The target is the allosteric (dimerisation) domain-containing protein of bacterial 2-isopropylmalate synthase LeuA.

Target sequence: MFESQDNRMSSTTLIRFARPESTEDRQASYTLRPTGRPAAPRSSSVTYRSDRRSQRIDRRRSRTFAEDPFRARFGRHLPSGMRQEARGMEWRTFVATYAPENIRVESLRSTRLTAGRRNYEFAVTGLTEGMSTTVSIMSMGAAGAMTQILADHGRRVEILEFHQYDIFEATVTFIYAQHKNTRVWAVGFGADRDTSIASALASAATRLHG

Starting minibinder sequence: MAERMSFADASDRLFEVKKRRAARAGSPEEARRVRREFFRQFARLLAERRGGINYEDFERRLR

Modelled complex:
């Protein structure tokens, strides 16, 4: 139901530009993988929306490392664009890769202002080497506030995709982010939605800017 | 001598414990209880990770 009519979503997940096998150089293709497997266009699957079935036939069994590490632990799939690169990762590797804490949001508080704006007060470590700082900024939302704080400290991040799940009493946010010609996935966990978003942006900034 | 754990280590340990308890669950109701407790403890880890997670307190909660 969500798909069509709402562009925001489609641009992130559905339309992955199957850019022409741009990397086509043979090379890449056969080494990996299972060419043998009738790469059935992957079911461009999307069709399933109706029901086909993205089969998970062989995998249901051995789940040693062939599973989506997030689904095995939380019962929810990773965003589709993240699944291949994260496939089979052990949890510690997943966290170290996608949720590095070089920039950490130590606390986040917001106070309602007028006209839908809020004052966001962040305590963040790592924006300046080895230092902690408190920054306040007015914004319509935590993503905008954190993005601006990062940009003000030389760590601009552009969000290309945004996905968020509630996990009982916690929240996880996945961001596909870009700076210049580099794009990365990042993950942020938080006890509430705003903290989860800010943590994901901090991790994205770390992965994009080093 | 308070030993500390990282969030990655603590959450990994928590998943291991959950997996074992879920495998021993004798009913669907017990399995659901194991899952709810896991998520509650995971949220607690998120709240306390900033100062480092105290190893002994964490392990005691797992018993």

All structures and binding changes here are computed predictions for each variant, not measurements.

## Round 1

Would the A8M+R36K+F42K variant bind the target less well than the starting design?

Prediction: Yes, far less well, and the start remains the running best. Beforehand, the binder's A8, in its first helix, rests against target V95. In its second helix, R36 only grazes target F168, while F42 lies against target F74 and F189. The variant cannot be placed reliably. Putting a charged lysine between aromatic rings is a likely cost, though the changes are not tested separately.

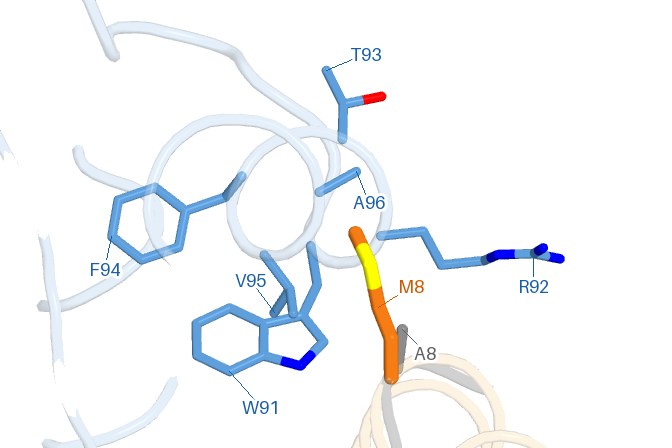
A8M laid onto the earlier pose near target W91, R92 and V95, with the old side chain gray, the new one orange and target residues blue. In every panel, a dashed line is a polar contact in that particular model; the text goes by what most predictions agree on, which may be fewer bonds.

## Round 2

Does E3R+R50P give this binder better affinity for the target than the running best has?

Prediction: Yes, better affinity, and both changes carry forward. Binder position 3, in a loop, has no lasting contact before or after. In the second helix, proline gives up R50's hydrogen bond to the backbone of target E106 but still leans on that residue. The bond is evidently dispensable, yet the contacts do not explain the gain or assign it to either change.

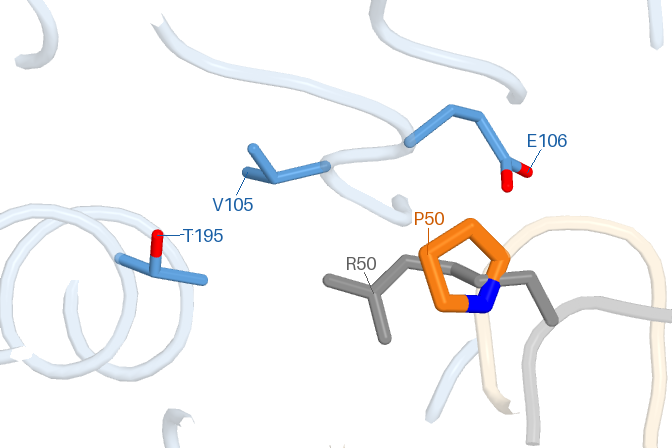
R50P beside target V105, E106 and T195.

## Round 3

For binding to the target, is the D9K+F39M variant an upgrade or a downgrade?

Prediction: A large downgrade, so neither change is kept. In the running best, D9 forms a salt bridge with target R92, and F39 sits against target F74 and F168. No dependable pose emerges for the variant. Lysine could repel the arginine, and flexible methionine may fit the aromatic surface less well than a flat ring. Either could be responsible.

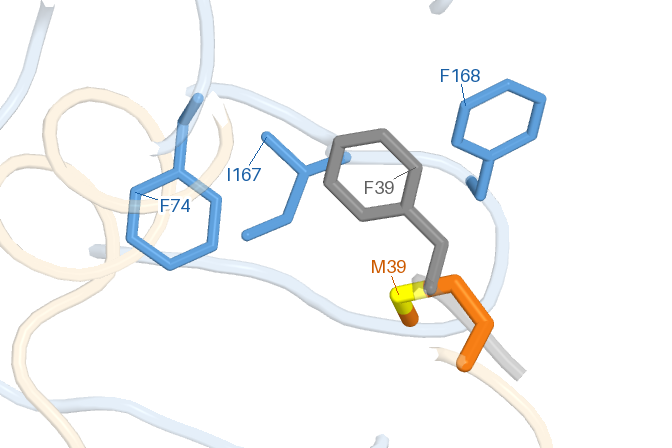
F39M laid onto the earlier pose, with target F74, I167 and F168.

## Round 4

Does D12F impair binding of this binder to the target?

Prediction: No, binding is left about as it was, and the running best stands. In the first helix, D12 touches target R92. Phenylalanine keeps that contact and reaches target W91, while the binder's A8 also meets R92. A ring can lie comfortably against tryptophan and arginine, but here the added contact brings no clear benefit.

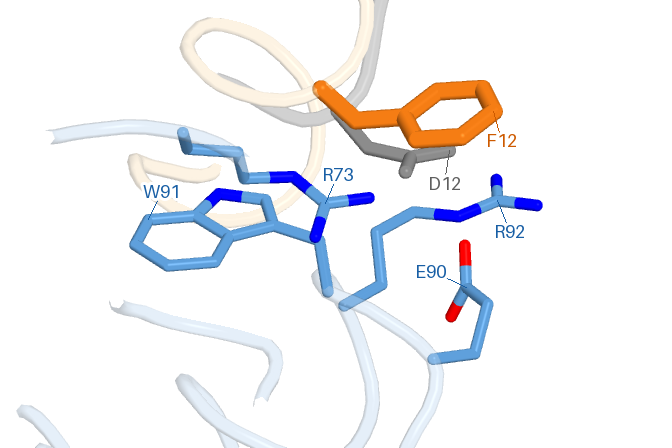
D12F among target R73, E90, W91 and R92.

## Round 5

With the P50L variant, does the binder become less sticky toward the target?

Prediction: Yes, much less sticky, so proline stays. P50 rests on target E106, whereas the leucine variant has no trustworthy placement. Size alone is an unlikely cause, since the longer arginine was accommodated. Perhaps this polar site accepts a hydrogen-bonding side chain or a compact ring more readily than a branched, greasy one.

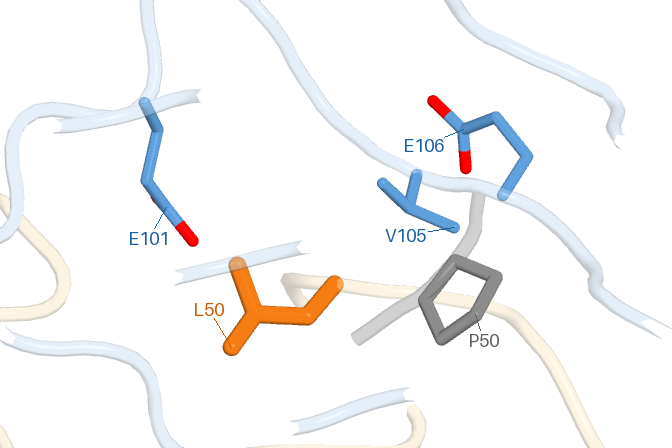
P50L laid onto the earlier pose, near target E101, V105 and E106.

## Round 6

Can the D9N+F15L+F38I variant out-bind the running best?

Prediction: No, it falls far short and is dropped. Before the changes, the binder's D9 pairs with target R92, F15 lies along target R73, and F38 meets target F74. The model finds no convincing pose afterward. Asparagine removes the charge, while leucine and isoleucine stay hydrophobic but lack flat aromatic faces. Any of these losses might matter.

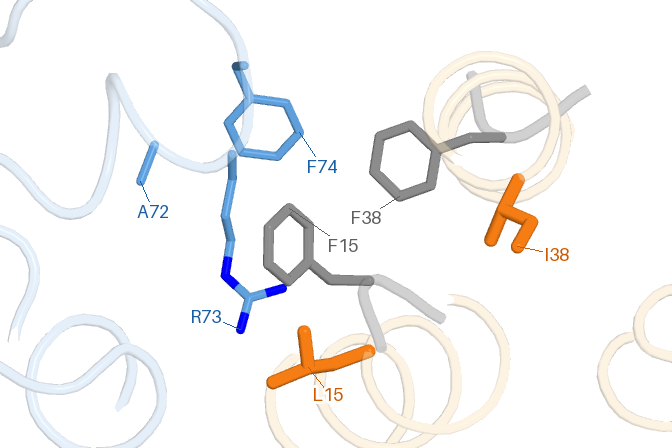
F15L+F38I beside target A72, R73 and F74.

## Round 7

Would the L46V variant bind the target less well than the running best?

Prediction: No, it would bind better, and it becomes the running best. In the second helix, valine keeps leucine's contacts with target F189 and G190 and adds A170. The binder's F39 now reaches target I167, although F7 loses target V95. Binder R49 moves its hydrogen bond from the backbone of target F189 to that of A99 and lies against E101. The shorter side chain probably lets the helix settle more snugly on the target's strands.

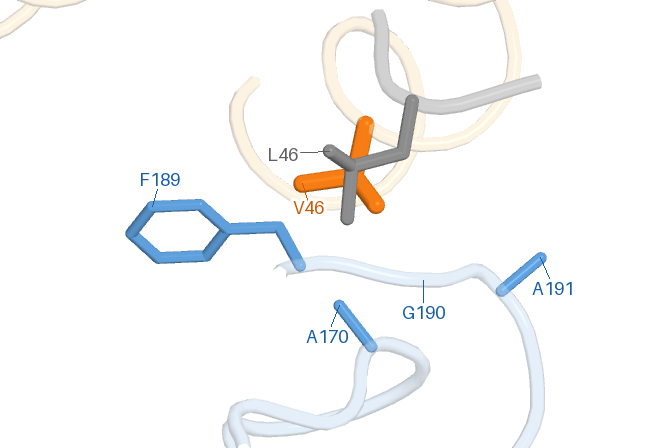
L46V against target A170, F189, G190 and A191.

## Round 8

Does F42R give this binder better affinity for the target than the running best has?

Prediction: No, far poorer affinity, so F42 stays. Its ring contacts target F74 and F189, and with arginine there the complex cannot be modelled with confidence. This lone change suggests that the aromatic patch needs a nonpolar partner and tolerates a buried charge badly, consistent with the lysine in round 1.

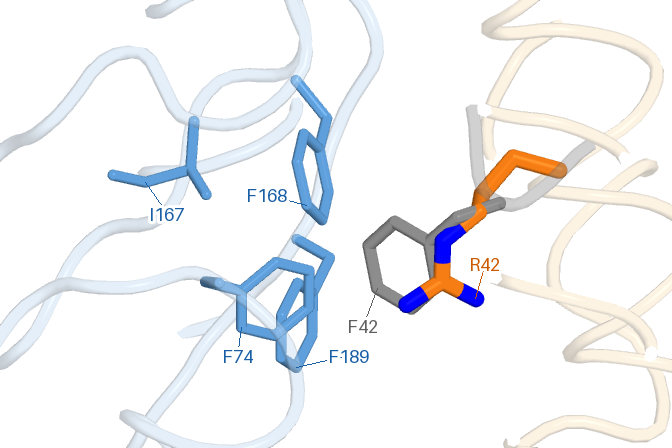
F42R among target F74, I167, F168 and F189.

## Round 9

For binding to the target, is the D12E+F39Y+A43P variant an upgrade or a downgrade?

Prediction: A steep downgrade, and it is set aside. The binder shifts on the target. D12's salt bridge with target R92 disappears, and E12 finds no steady partner. Position 39 leaves target F74, I167 and F168 for A170, G190 and A191. Position 43 leaves target E169 for V95 and F189, with a backbone hydrogen bond to W91.

The binder's F15 gains target F168, but R49 loses its bond to target A99 and its packing against E101. Proline may distort the second helix, or tyrosine's hydroxyl may suit the nonpolar site poorly; the causes cannot be separated.

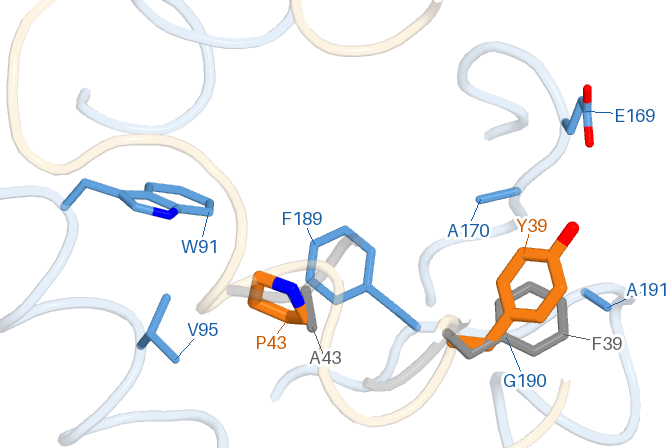
F39Y+A43P with the old binder laid onto the new pose, near target W91, V95, E169, A170 and F189.

## Round 10

Does F7V impair binding of this binder to the target?

Prediction: Yes, binding is severely impaired, and F7 is retained. From the first helix, its ring reaches target F189, while the valine variant has no reliable pose. Valine is presumably too short to span the gap, so being hydrophobic does not seem to be enough here.

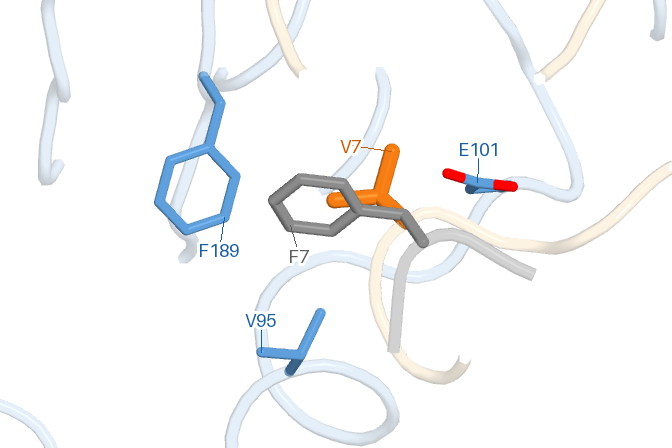
F7V near target V95, E101 and F189.

## Round 11

With the S11K+F38R variant, does the binder become less sticky toward the target?

Prediction: Yes, far less sticky, and the running best is unchanged. The binder's S11 nestles against target W91 and hydrogen-bonds to it, while F38 touches target F74. The variant's placement is uncertain. Lysine may crowd the tryptophan, and arginine brings charge to an aromatic contact, but neither is tested alone.

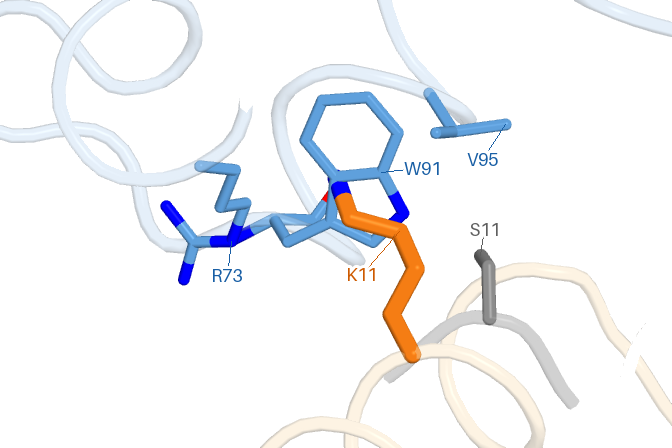
S11K laid onto the earlier pose, with target R73, W91 and V95.

## Round 12

Can the F38Q+R49E variant out-bind the running best?

Prediction: No, it falls well short and is discarded. In the running best, F38 contacts target F74, while R49 bonds to the backbone of target A99 and forms a salt bridge with E101. No credible pose remains after the changes. Glutamate would face a like charge, and glutamine removes a ring. Every replacement of F38 so far comes with other changes, so its importance remains an inference.

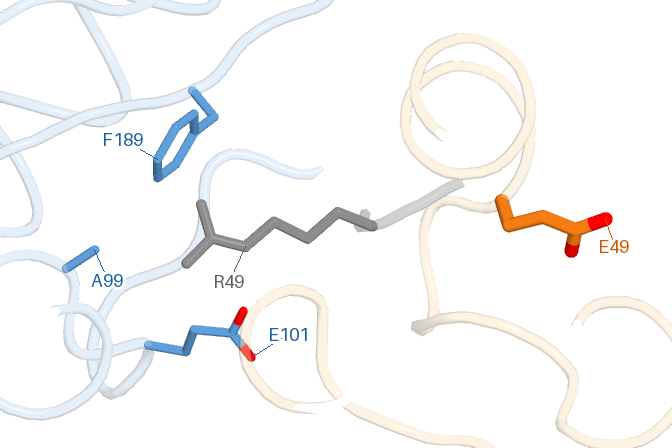
R49E laid onto the earlier pose, near target A99, E101 and F189.

## Round 13

Would the D12F+K18Y variant bind the target less well than the running best?

Prediction: No, it would bind better, and both changes are adopted. F12 gives up aspartate's salt bridge with target R92 but spreads across E90, W91 and R92. The binder's K18 only brushes target R73, and Y18 makes no lasting contact. D12F alone was neutral in round 4, so the gain may depend on K18Y, on the V46 acquired since, or on the combination.

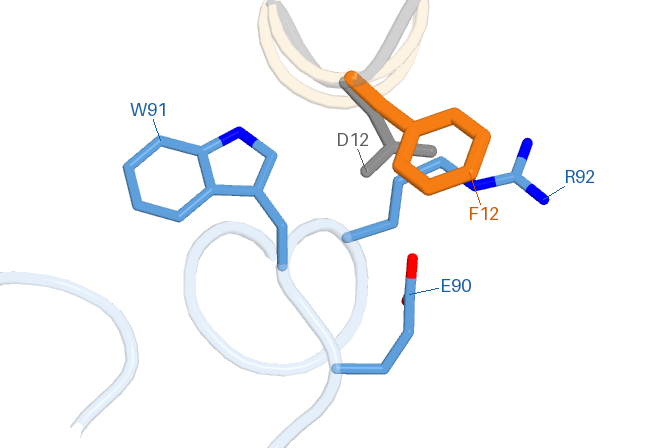
D12F with the old binder laid onto the new pose, beside target E90, W91 and R92.

## Round 14

Does S11T+G51R+Y55R give this binder better affinity for the target than the running best has?

Prediction: Yes, better affinity, making this the running best. The pose shifts, but T11 preserves serine's hydrogen bond and close contact with target W91, as suits another small hydroxyl side chain. G51 only skims target E106, and R51 has no steady partner. Neither does position 55, in the binder's third helix, before or after. Replacing glycine might steady the second helix, but the contacts do not account for the gain.

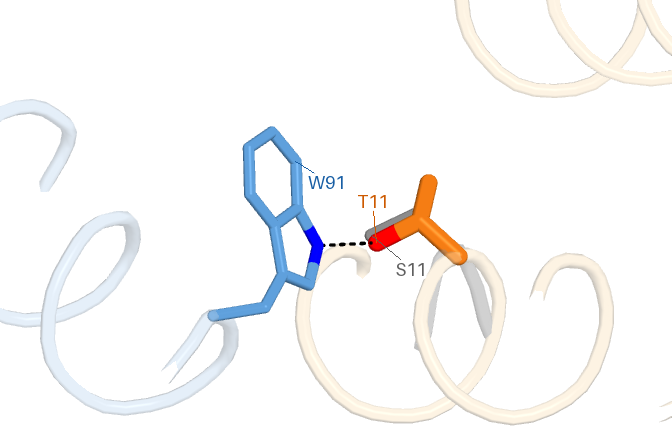
S11T beside target W91.

## Round 15

For binding to the target, is the A8H+V46L+R49Y variant an upgrade or a downgrade?

Prediction: A major downgrade, so none of the changes is kept. Beforehand, the binder's A8 sits against target R92 and V95, V46 covers target A170, F189 and G190, and R49 engages target A99 and E101. The variant cannot be positioned with confidence. Leucine reverses the gain of round 7 but was accommodated earlier, so crowding by histidine or loss of the arginine's salt bridge probably contributes.

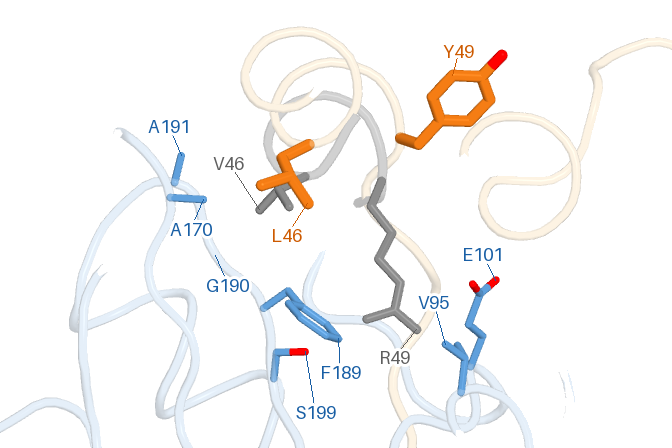
V46L+R49Y laid onto the earlier pose, near target E101, A170, F189 and G190.

## What the predictions favor

The overall best is the round 14 design, carrying E3R+S11T+D12F+K18Y+L46V+R50P+G51R+Y55R. It is predicted to bind far better than the start, with a confidently modelled interface.

Final sequence: MARRMSFADATFRLFEVYKRRAARAGSPEEARRVRREFFRQFARLVAERPRGINREDFERRLR

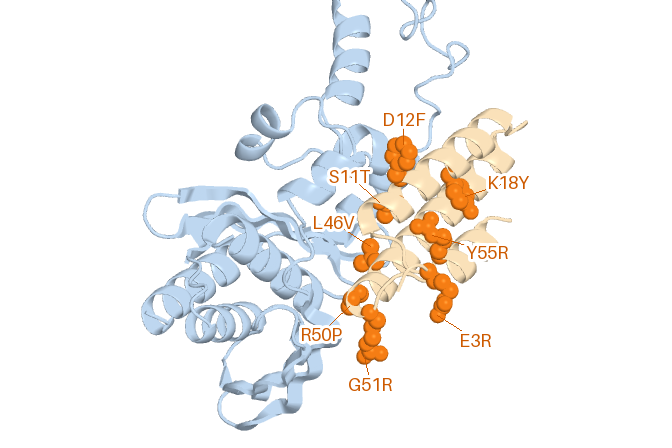
The whole final complex, with the target pale blue, the binder pale orange and side chains that differ from the start as orange spheres.

The predictions favor an aromatic core on the binder's first two helices. F7 meets target F189, and F42 meets target F74, I167 and F189; single changes support both. F15 against target R73, F74 and W91, F38 against target F74, and F39 against target A28, I167 and F168 also look worth keeping, though that evidence comes from combined changes.

Around this core, they favor compact binder residues: alanine at 8 and 43, serine or threonine at 11 to bond with target W91, valine at 46 over target A170, F189 and G190, and proline at 50 beside target E106. Arginine at 49 complements target E101 and the A99 backbone. Near target R92, position 12 accepts aspartate or phenylalanine.

The clearest things to avoid are a positive charge at binder position 42, a shortened side chain at 7, and leucine at 50. Less certainly, the predictions disfavor losing the other core rings, placing long or bulky residues at 8 or 11, putting proline at 43, and replacing D9 or R49.